# Side-chain changes in a minibinder against DprA

The target is the DNA-protecting protein DprA from an unclassified Elusimicrobiota bacterium.

Target sequence: MFNELKAKVLLNMIPEIGSIRANNLLTHFGSAAAVLESNINELQSVEDIGPGLAKKIIEGREKIDIEKELDCAKKSGVEIIVSDSQKYPPQLKVISDPPIVIYAWGKFVPDDIFSVAMVGTRKPTSYGLIVVEKLTKEFSEMNVTVVSGLARGIDTKAHWTAIKSGGRTIAVLGNGLNRYYPPENSRLEKVIAENSGVVLSEFPMNVSPDRSNFPRRNRLIAALSLGTIVVEGDEKSGALITARCSVEQGKDVFAVPGSIFSKYSRGPHRLIKYGAKLVESAEDIVEEISVLAEQIKKGTKERKKSREELPLLNSLEKDILSDIEGQPEGMSIDKLQELTKRRFSELSEPLISLEMKGLIKSIPGKAYVKI

Starting minibinder: MTAEERVRASQEAASEAILAMLEFSPRFQALSEGEQERTVRAFRRYMPRGYPRLMRRRRRQQADDRRR

Predicted complex (target, then binder):
């Protein structure tokens, strides 16, 4: 007799049982335990389960050492999260083919629902790396979690930038968590898992990287995000697969422009031609994602209040700032002298101080406005 | 219950779980009641009922902007 956690893990380990087939089996039988207790004839009543695959399910329940898998995850600090667990990210439940099991190294936090995916070519240009760094830093400063696939190139730069900016990041793998791919990112995985986010996979612990797994993995990158940003890639780039997943999931797609002479502009430009938003900044993205726009409006108000409290202002600086606030179209120096009853020589230093502190700016006509 | 109905019911339950998760988000908790309501409404808009609707809207909007 199987408990449901072990049954789901075992079912996930059976060759050729992908998320679609696993979910069809669960729907038909009501539980993974019931699937594993069924006979070969009952299994074949499920769509897309032929005699060969039904035999693999029967053989898998006898041959797969589930306790070894559970022990491997435990020794690696990896949590096994089945689809009916309260720890399972609900963003994954809403897609058409949710994984029945995920393996997680690190912990999700509730604010991870405020997230974007950053994806692109494995061989970016210097321009692409600079753009990823700029955008990722901006998102991390807004406390928006950055989701990517730990691939060489854009993905790697996005993850490191999020970490260096004090932000959270989620890496979704196309291999088991007891494998390190690419090998040069093994330290990056550890830093993410221990300090900065989550490394997750739908694949059993020892599954090797495989070309067929990376397109499958991309649907989870899209699912965990509110929108997908494509930085660089040609028409065949895996990043375009992630963008397609986002569209199918009803999510936004954003693309960074590049030179018409670069082959790595072709992917983003194709997406733009088909309706993806051309973006130059995190603000361009945030304004299209209403969930994030509400968060930024709150943060903007808090930054304004915090700015007014953070800089030390003397009595005169406070009076000047208040007077300037009272005239949003602009406060002339002449009017300010009149209101404060002070000479220009007394106002010049406070005005320079307020401007250097970023609280006011000059405008034409020897006037000032509040920022 | 049909397969389509079972999938839809599962997606609705997951959508409610997303909304329940918001209650544990410090960023959501810091919002005013009106801001919270708008955030919930915005999340409901992103919950899948069918695909690909957002890209279709943007293509239609861009076509309208290029009015012939």
């Amino acid at each position: 007799m199987f408990n449901e956690l072990k049954a789901k893990v075992l079912l996930n380990m059976i060759p050729e049982i992908g998320s679609i087939r696993a979910n069809n089996l669960l729907t038909h039988f009501g539980s993974a335990a019931a699937v594993l207790e069924s006979n070969i004839n009952e299994l074949q009543s499920v769509e897309d389960i032929g005699p060969g695959l039904a035999k693999k399910i029967i053989e898998g329940r006898e041959k797969i050492d589930i306790e070894k898998e559970l022990d491997c995850a435990k020794k690696s600090g990896v949590e096994i999260i089945v689809s009916d667990s309260q720890k399972y990210p609900p963003q994954l439940k809403v897609i058409s083919d949710p994984p029945i099991v995920i393996y997680a190294w690190g912990k999700f936090v509730p604010d991870d629902i405020f997230s974007v995916a950053m994806v692109g070519t494995r061989k970016p240009t210097s321009y692409g790396l600079i753009v990823v760094e700029k955008l990722t830093k901006e998102f991390s400063e807004m406390n928006v979690t950055v989701v990517s696939g730990l691939a060489r190139g854009i993905d790697t730069k996005a993850h490191w930038t999020a970490i260096k900016s004090g932000g959270r990041t989620i890496a979704v793998l196309g291999n088991g968590l007891n494998r390190y791919y690419p090998p040069e990112n093994s330290r990056l995985e550890k830093v993410i898992a221990e300090n900065s986010g989550v490394v997750l996979s739908e694949f059993p612990m020892n599954v090797s990287p495989d070309r067929s797994n990376f397109p499958r993995r991309n649907r989870l990158i899209a699912a965990l995000s509110l929108g997908t940003i494509v930085v660089e890639g040609d028409e065949k780039s895996g990043a375009l697969i992630t963008a397609r997943c986002s569209v199918e999931q009803g999510k936004d797609v954003f693309a960074v422009p590049g030179s018409i002479f670069s082959k790595y502009s072709r992917g983003p430009h194709r997406l733009i031609k088909y309706g993806a938003k051309l973006v130059e900044s995190a603000e361009d993205i945030v304004e299209e994602i209403s969930v994030l726009a509400e968060q930024i409006k709150k943060g903007t108000k808090e930054r304004k209040k915090s700015r007014e409290e953070l800089p030390l202002l003397n009595s005169l600086e406070k009076d000047i700032l208040s007077d300037i606030e009272g005239q949003p179209e602009g406060m002339s120096i002449d009017k300010l002298q009149e209101l404060t009853k002070r000479r220009f020589s007394e106002l010049s230093e406070p005005l320079i101080s307020l401007e250097m502190k970023g609280l006011i700016k000059s405008i034409p006509g020897k006037a000032y406005v509040k920022i | 219950m049909t397969a389509e109905e079972r999938v839809r019911a599962s997606q609705e339950a997951a959508s409610e779980a997303i909304l329940a998760m918001l209650e544990f988000s410090p960023r959501f908790q810091a919002l005013s009641e009106g801001e919270q309501e708008r955030t919930v409404r915005a999340f409901r808009r992103y919950m899948p009922r069918g695909y690909p609707r957002l890209m279709r809207r943007r293509r239609r909007q861009q076509a309208d902007d290029r009015r012939r």

Every structure and binding outcome here is predicted from modeled complexes rather than measured.

## 1. R27Y/F43R

Binder Arg27 sits in helix 2 and Phe43 in helix 3. The starting design, our parent sequence, cannot be placed reliably on DprA, so their contacts are unknown.

R27Y/F43R makes predicted binding essentially no different. The mutant's placement is also uncertain, and neither change is kept.

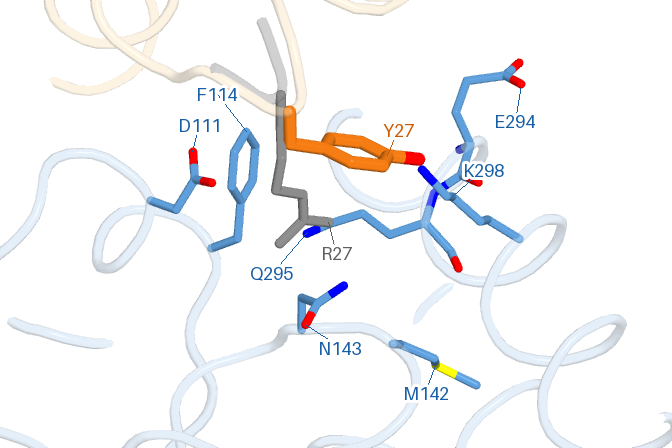
R27Y, with the old side chain in gray, the new one in orange and target residues, including Asp111, Phe114 and Asn143, in blue. In every panel, a dashed line is a polar contact in that particular model; the text goes by what most predictions agree on, which may be fewer bonds.

## 2. S25F

Binder Ser25 lies in the loop after helix 1, with no assignable target partners.

S25F — predicted call: worse. Without a trustworthy complex, contacts cannot explain why. Serine stays.

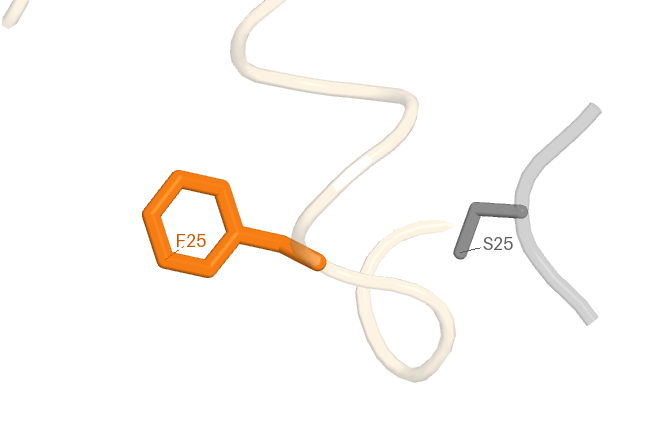
S25F, with the old binder overlaid on the new pose and no target residue near enough to draw.

## 3. A14S/A42E

Two binder alanines become polar, Ala14 in helix 1 and Ala42 in helix 3. What either touches is unknown.

With A14S/A42E, this binder is expected to grip the target worse. No dependable pose emerges to suggest which change is responsible, and both are dropped.

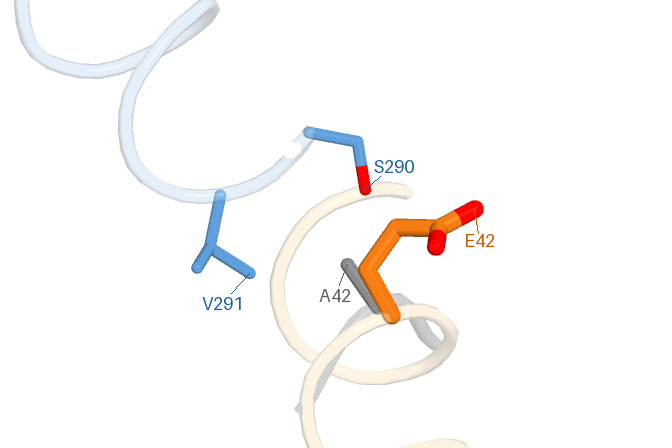
A42E beside target Ser290 and Val291.

## 4. R57I

Binder Arg57 in helix 3, also without defined contacts, gives way to a shorter, uncharged side chain.

Status of R57I: predicted affinity improved over the parent sequence. The binder now has a credible pose, with Ile57 against target Tyr274. A compact hydrocarbon probably suits that aromatic ring better than a flexible, charged arginine does. R57I is carried forward.

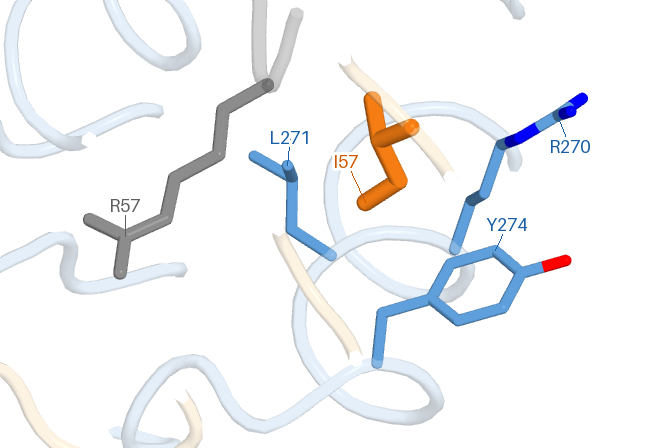
R57I near target Arg270, Leu271 and Tyr274, with the old binder overlaid on the new pose.

## 5. A14F/I18F

In binder helix 1, Ala14 only grazes target Val94, Gln249 and Lys251. One turn along, Ile18 rests against target Gln91, Ile113 and Leu226.

The likely effect of A14F/I18F is that modeled binding gets much stronger. Phe14 meets target Gln91, Leu226 and Lys251, while Phe18 covers target Ile113, Phe114, Leu226 and Val291. Binder Val7 and Asp64 also pick up target Glu248 and Tyr274, respectively.

The rings plausibly fill a largely hydrophobic surface that the smaller residues leave partly open, though the credit cannot be divided between them. Both join the parent sequence.

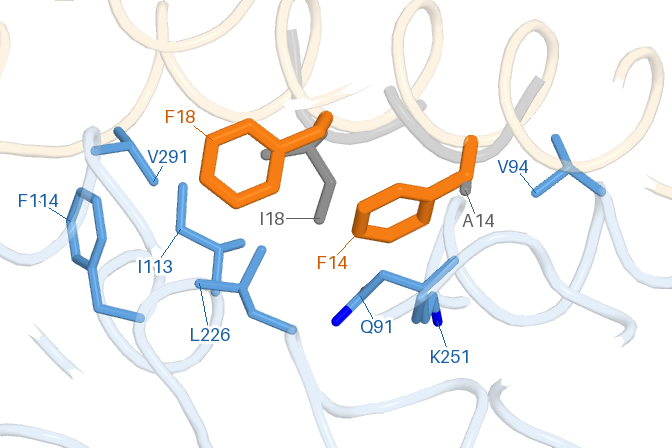
A14F/I18F among target Gln91, Val94, Ile113, Phe114, Leu226, Lys251 and Val291.

## 6. S10D/F24L

Binder Ser10 lies against target Gln249, and binder Phe24, at the end of the same helix, brushes target Pro110.

S10D/F24L makes predicted binding much weaker, and the pose becomes unreliable. Aspartate may be repelled by nearby target Glu248, although losing the ring at position 24 could matter too. The parent sequence stands.

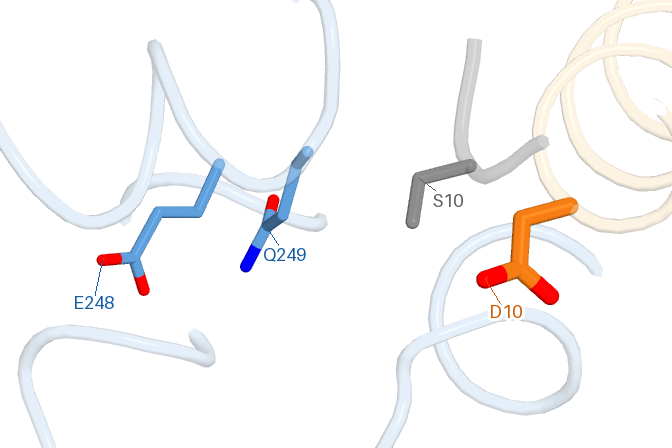
S10D overlaid on the parent's pose, beside target Glu248 and Gln249.

## 7. S25F

In the current parent sequence, the binder's loop residue Ser25 hydrogen-bonds to target Asp111 and touches target Phe114.

S25F — predicted call: far worse. The mutant has no convincing placement. Phenylalanine cannot make serine's side-chain hydrogen bond, and its bulk may crowd the interface or distort the loop. A loop problem would also fit mutant 2. Ser25 is retained.

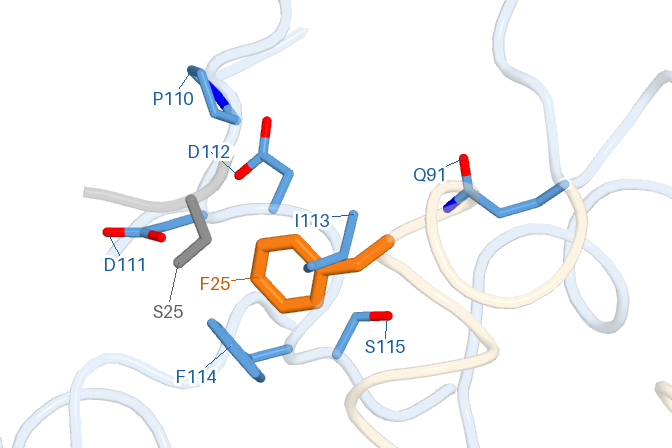
S25F overlaid on the parent's pose, with target Gln91 and the stretch from Pro110 to Ser115.

## 8. F14D/I57R

Binder Phe14 contacts target Gln91, Leu226 and Lys251. Binder Ile57 now nestles among target Val247, Tyr274, Gly275 and Ala276.

With F14D/I57R, this binder is predicted to grip the target far worse, and it no longer docks reliably. Both changes put charge where nonpolar side chains pack, presumably at a high cost in shedding water. Neither is kept.

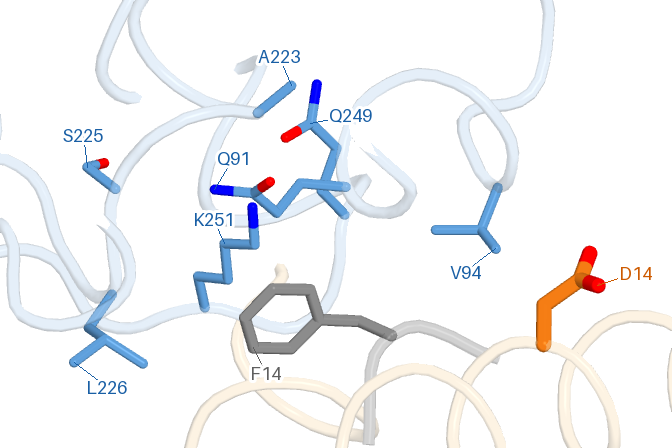
F14D overlaid on the parent's pose, near target residues including Gln91, Leu226 and Lys251.

## 9. R58L

Binder Arg58 in helix 3 leans on target Val247.

Status of R58L: computed affinity improved over the parent sequence. Leu58 only skims that valine, while binder Ser10 gains a hydrogen bond to the backbone of target Glu248. The local contacts do not explain the gain. Perhaps removing a charge steadies this arginine-rich stretch of helix. R58L is carried forward.

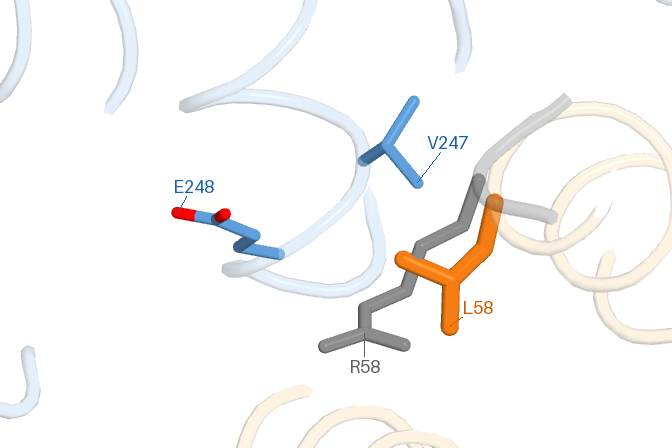
R58L beside target Val247 and Glu248.

## 10. F14I/F18Y

Binder Phe14 and Phe18 share target Leu226. The first also reaches target Gln91 and Lys251, the second Ile113, Phe114 and Val291.

The likely effect of F14I/F18Y is that computed binding gets much weaker. Ile14 keeps only target Lys251, and Tyr18 trades target Phe114 and Val291 for Gln91. Contacts shift elsewhere too: binder Ala17 leaves target Val94, while binder Ala42 and Phe43 gain packing.

Isoleucine may be too small, and tyrosine's hydroxyl may sit poorly on a greasy patch. Either could account for the drop, and both phenylalanines stay.

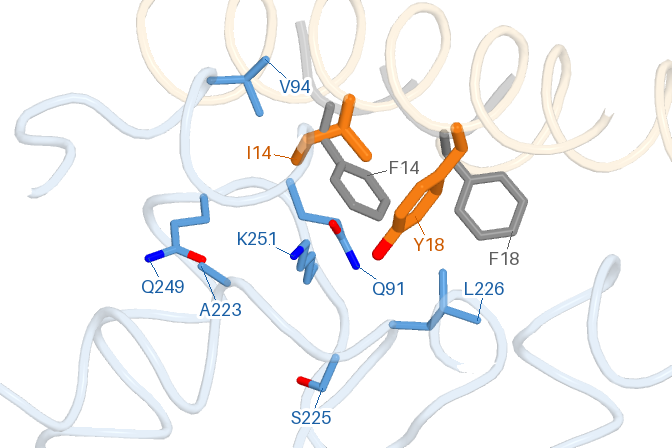
F14I/F18Y with target residues including Gln91, Val94, Leu226 and Lys251.

## 11. V7S/L22F

Toward opposite ends of binder helix 1, Val7 touches target Glu248 and Leu22 lies on target Ile113 and Phe114.

V7S/L22F makes modeled binding much weaker, leaving no reliable pose to inspect. Serine offers less nonpolar surface, and another ring beside binder Phe18 might overfill the site. Both changes are discarded.

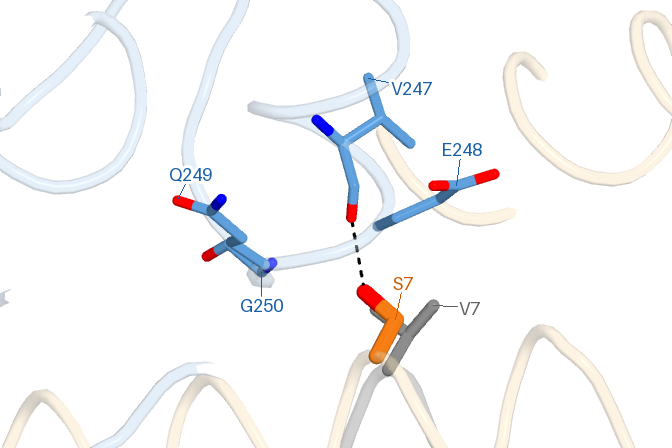
V7S near target Val247, Glu248, Gln249 and Gly250.

## 12. M47R/L54V

In binder helix 3, Met47 has marginal contact with target Gly250, while Leu54 sits against target Val247, Gly250 and Lys251.

M47R/L54V — predicted call: worse. Arg47 finds no consistent partner, and Val54 holds only target Val247. Binder Arg68 is no longer close to the like charge of target Arg270, but any relief is evidently insufficient. Arginine at position 47 may disturb the helix's seating, though this pair cannot isolate it. The parent sequence is unchanged.

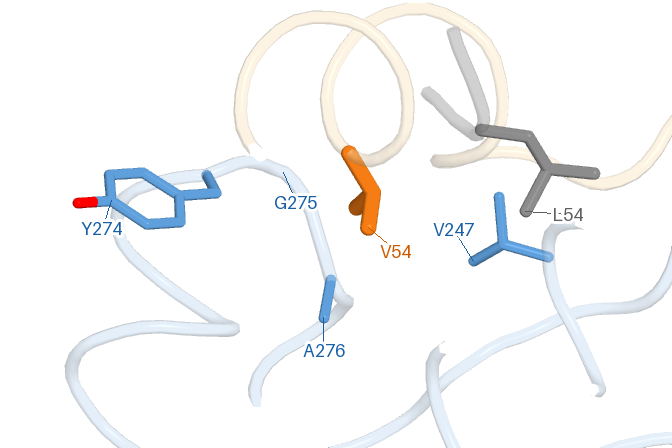
L54V near target Val247, Tyr274, Gly275 and Ala276, with the old binder overlaid on the new pose.

## 13. Y46F/R53A

Binder Tyr46, in helix 3, hydrogen-bonds to target Asp252 and contacts target Glu288 and Ile289. Binder Arg53 forms salt bridges with those same acids and touches target Gly275.

With Y46F/R53A, this binder is expected to grip the target far worse. Phe46 makes no lasting contact, and Ala53 scarcely reaches target Tyr274 and Gly275. Binder Leu22 and Asp64 lose packing too. The acidic patch probably needs a hydrogen-bond donor, a positive charge or both, so Tyr46 and Arg53 remain.

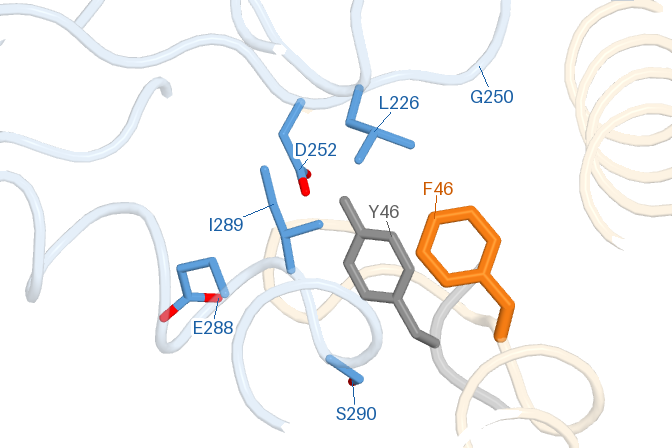
Y46F with target residues including Asp252, Glu288 and Ile289.

## 14. F28Y/L54V

Binder Phe28 in helix 2 just reaches target Gln295. Binder Leu54 contacts target Val247, Gly250 and Lys251.

Status of F28Y/L54V: predicted affinity improved over the parent sequence. Tyr28 has no persistent target contact, and Val54 this time keeps all of leucine's partners. Binder Tyr46 switches its hydrogen bonding from the side chain of target Asp252 to the backbones of that residue and Leu226. Binder Arg53 adds packing against target Asp252, while binder Ser10 loses its bond to target Glu248.

The benefit may come from subtle reseating of helix 3, with neither change clearly responsible. Valine is at least tolerated here, which casts suspicion on M47R in mutant 12. Both changes are kept.

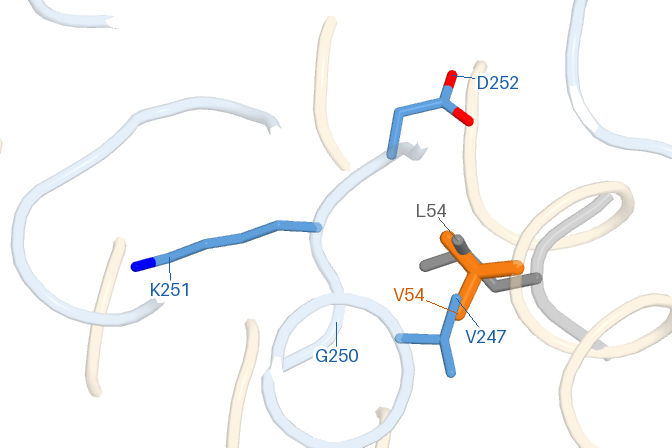
L54V among target Val247, Gly250, Lys251 and Asp252.

## 15. R27Q

Binder Arg27 lies against target Asp111, Phe114 and Asn143, and hydrogen-bonds to the target backbone at Met142 and Asn143.

The likely effect of R27Q is that modeled binding gets neither stronger nor weaker. Gln27 stays against target Asp111 and hydrogen-bonds to it and to target Gln295. One set of polar contacts apparently substitutes for another. The parent sequence keeps arginine.

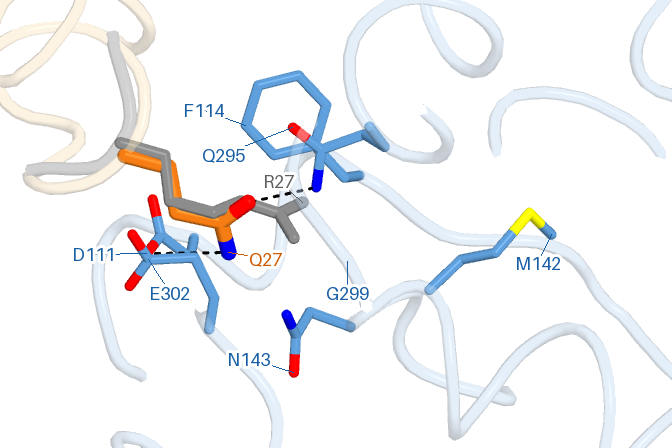
R27Q with target residues including Asp111, Phe114, Asn143 and Gln295.

## What DprA wants from a binder

The best design carries A14F/I18F/F28Y/L54V/R57I/R58L and is predicted to bind far better than the start, with a confidently modeled interface.

Final sequence: MTAEERVRASQEAFSEAFLAMLEFSPRYQALSEGEQERTVRAFRRYMPRGYPRVMRILRRQQADDRRR

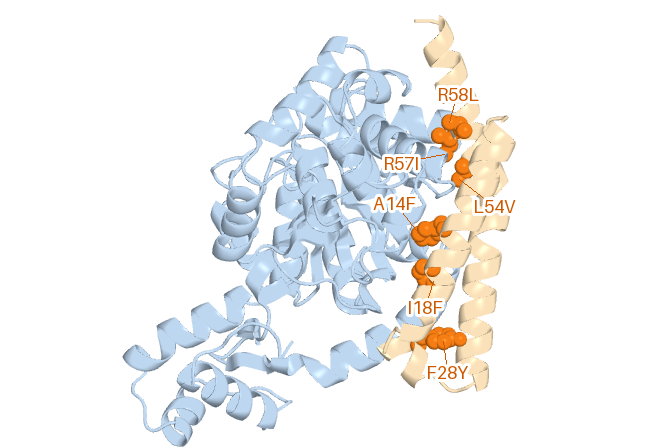
The final complex, with the target in pale blue, the binder in pale orange and side chains that differ from the start as orange spheres.

The predictions favor hydrophobic packing in two places. From binder helix 1, Phe14 and Phe18, supported by Leu22, cover the target surface around Ile113, Phe114, Leu226 and Val291. From helix 3, aliphatic residues at 54, 57 and 58 gather around target Val247, with Ile57 also reaching target Tyr274.

They also favor polar partners for the target's acids: binder Tyr46 and Arg53 at target Asp252 and Glu288, and the small binder Ser25 at target Asp111. Binder position 27 accepts arginine or glutamine.

The clearest thing to avoid is a bulky ring at binder position 25. Less certainly, since these come from paired changes, the predictions disfavor charge at 10, 14 or 47, smaller residues at 14, tyrosine at 18, V7S with L22F, and stripping the polar groups from 46 and 53.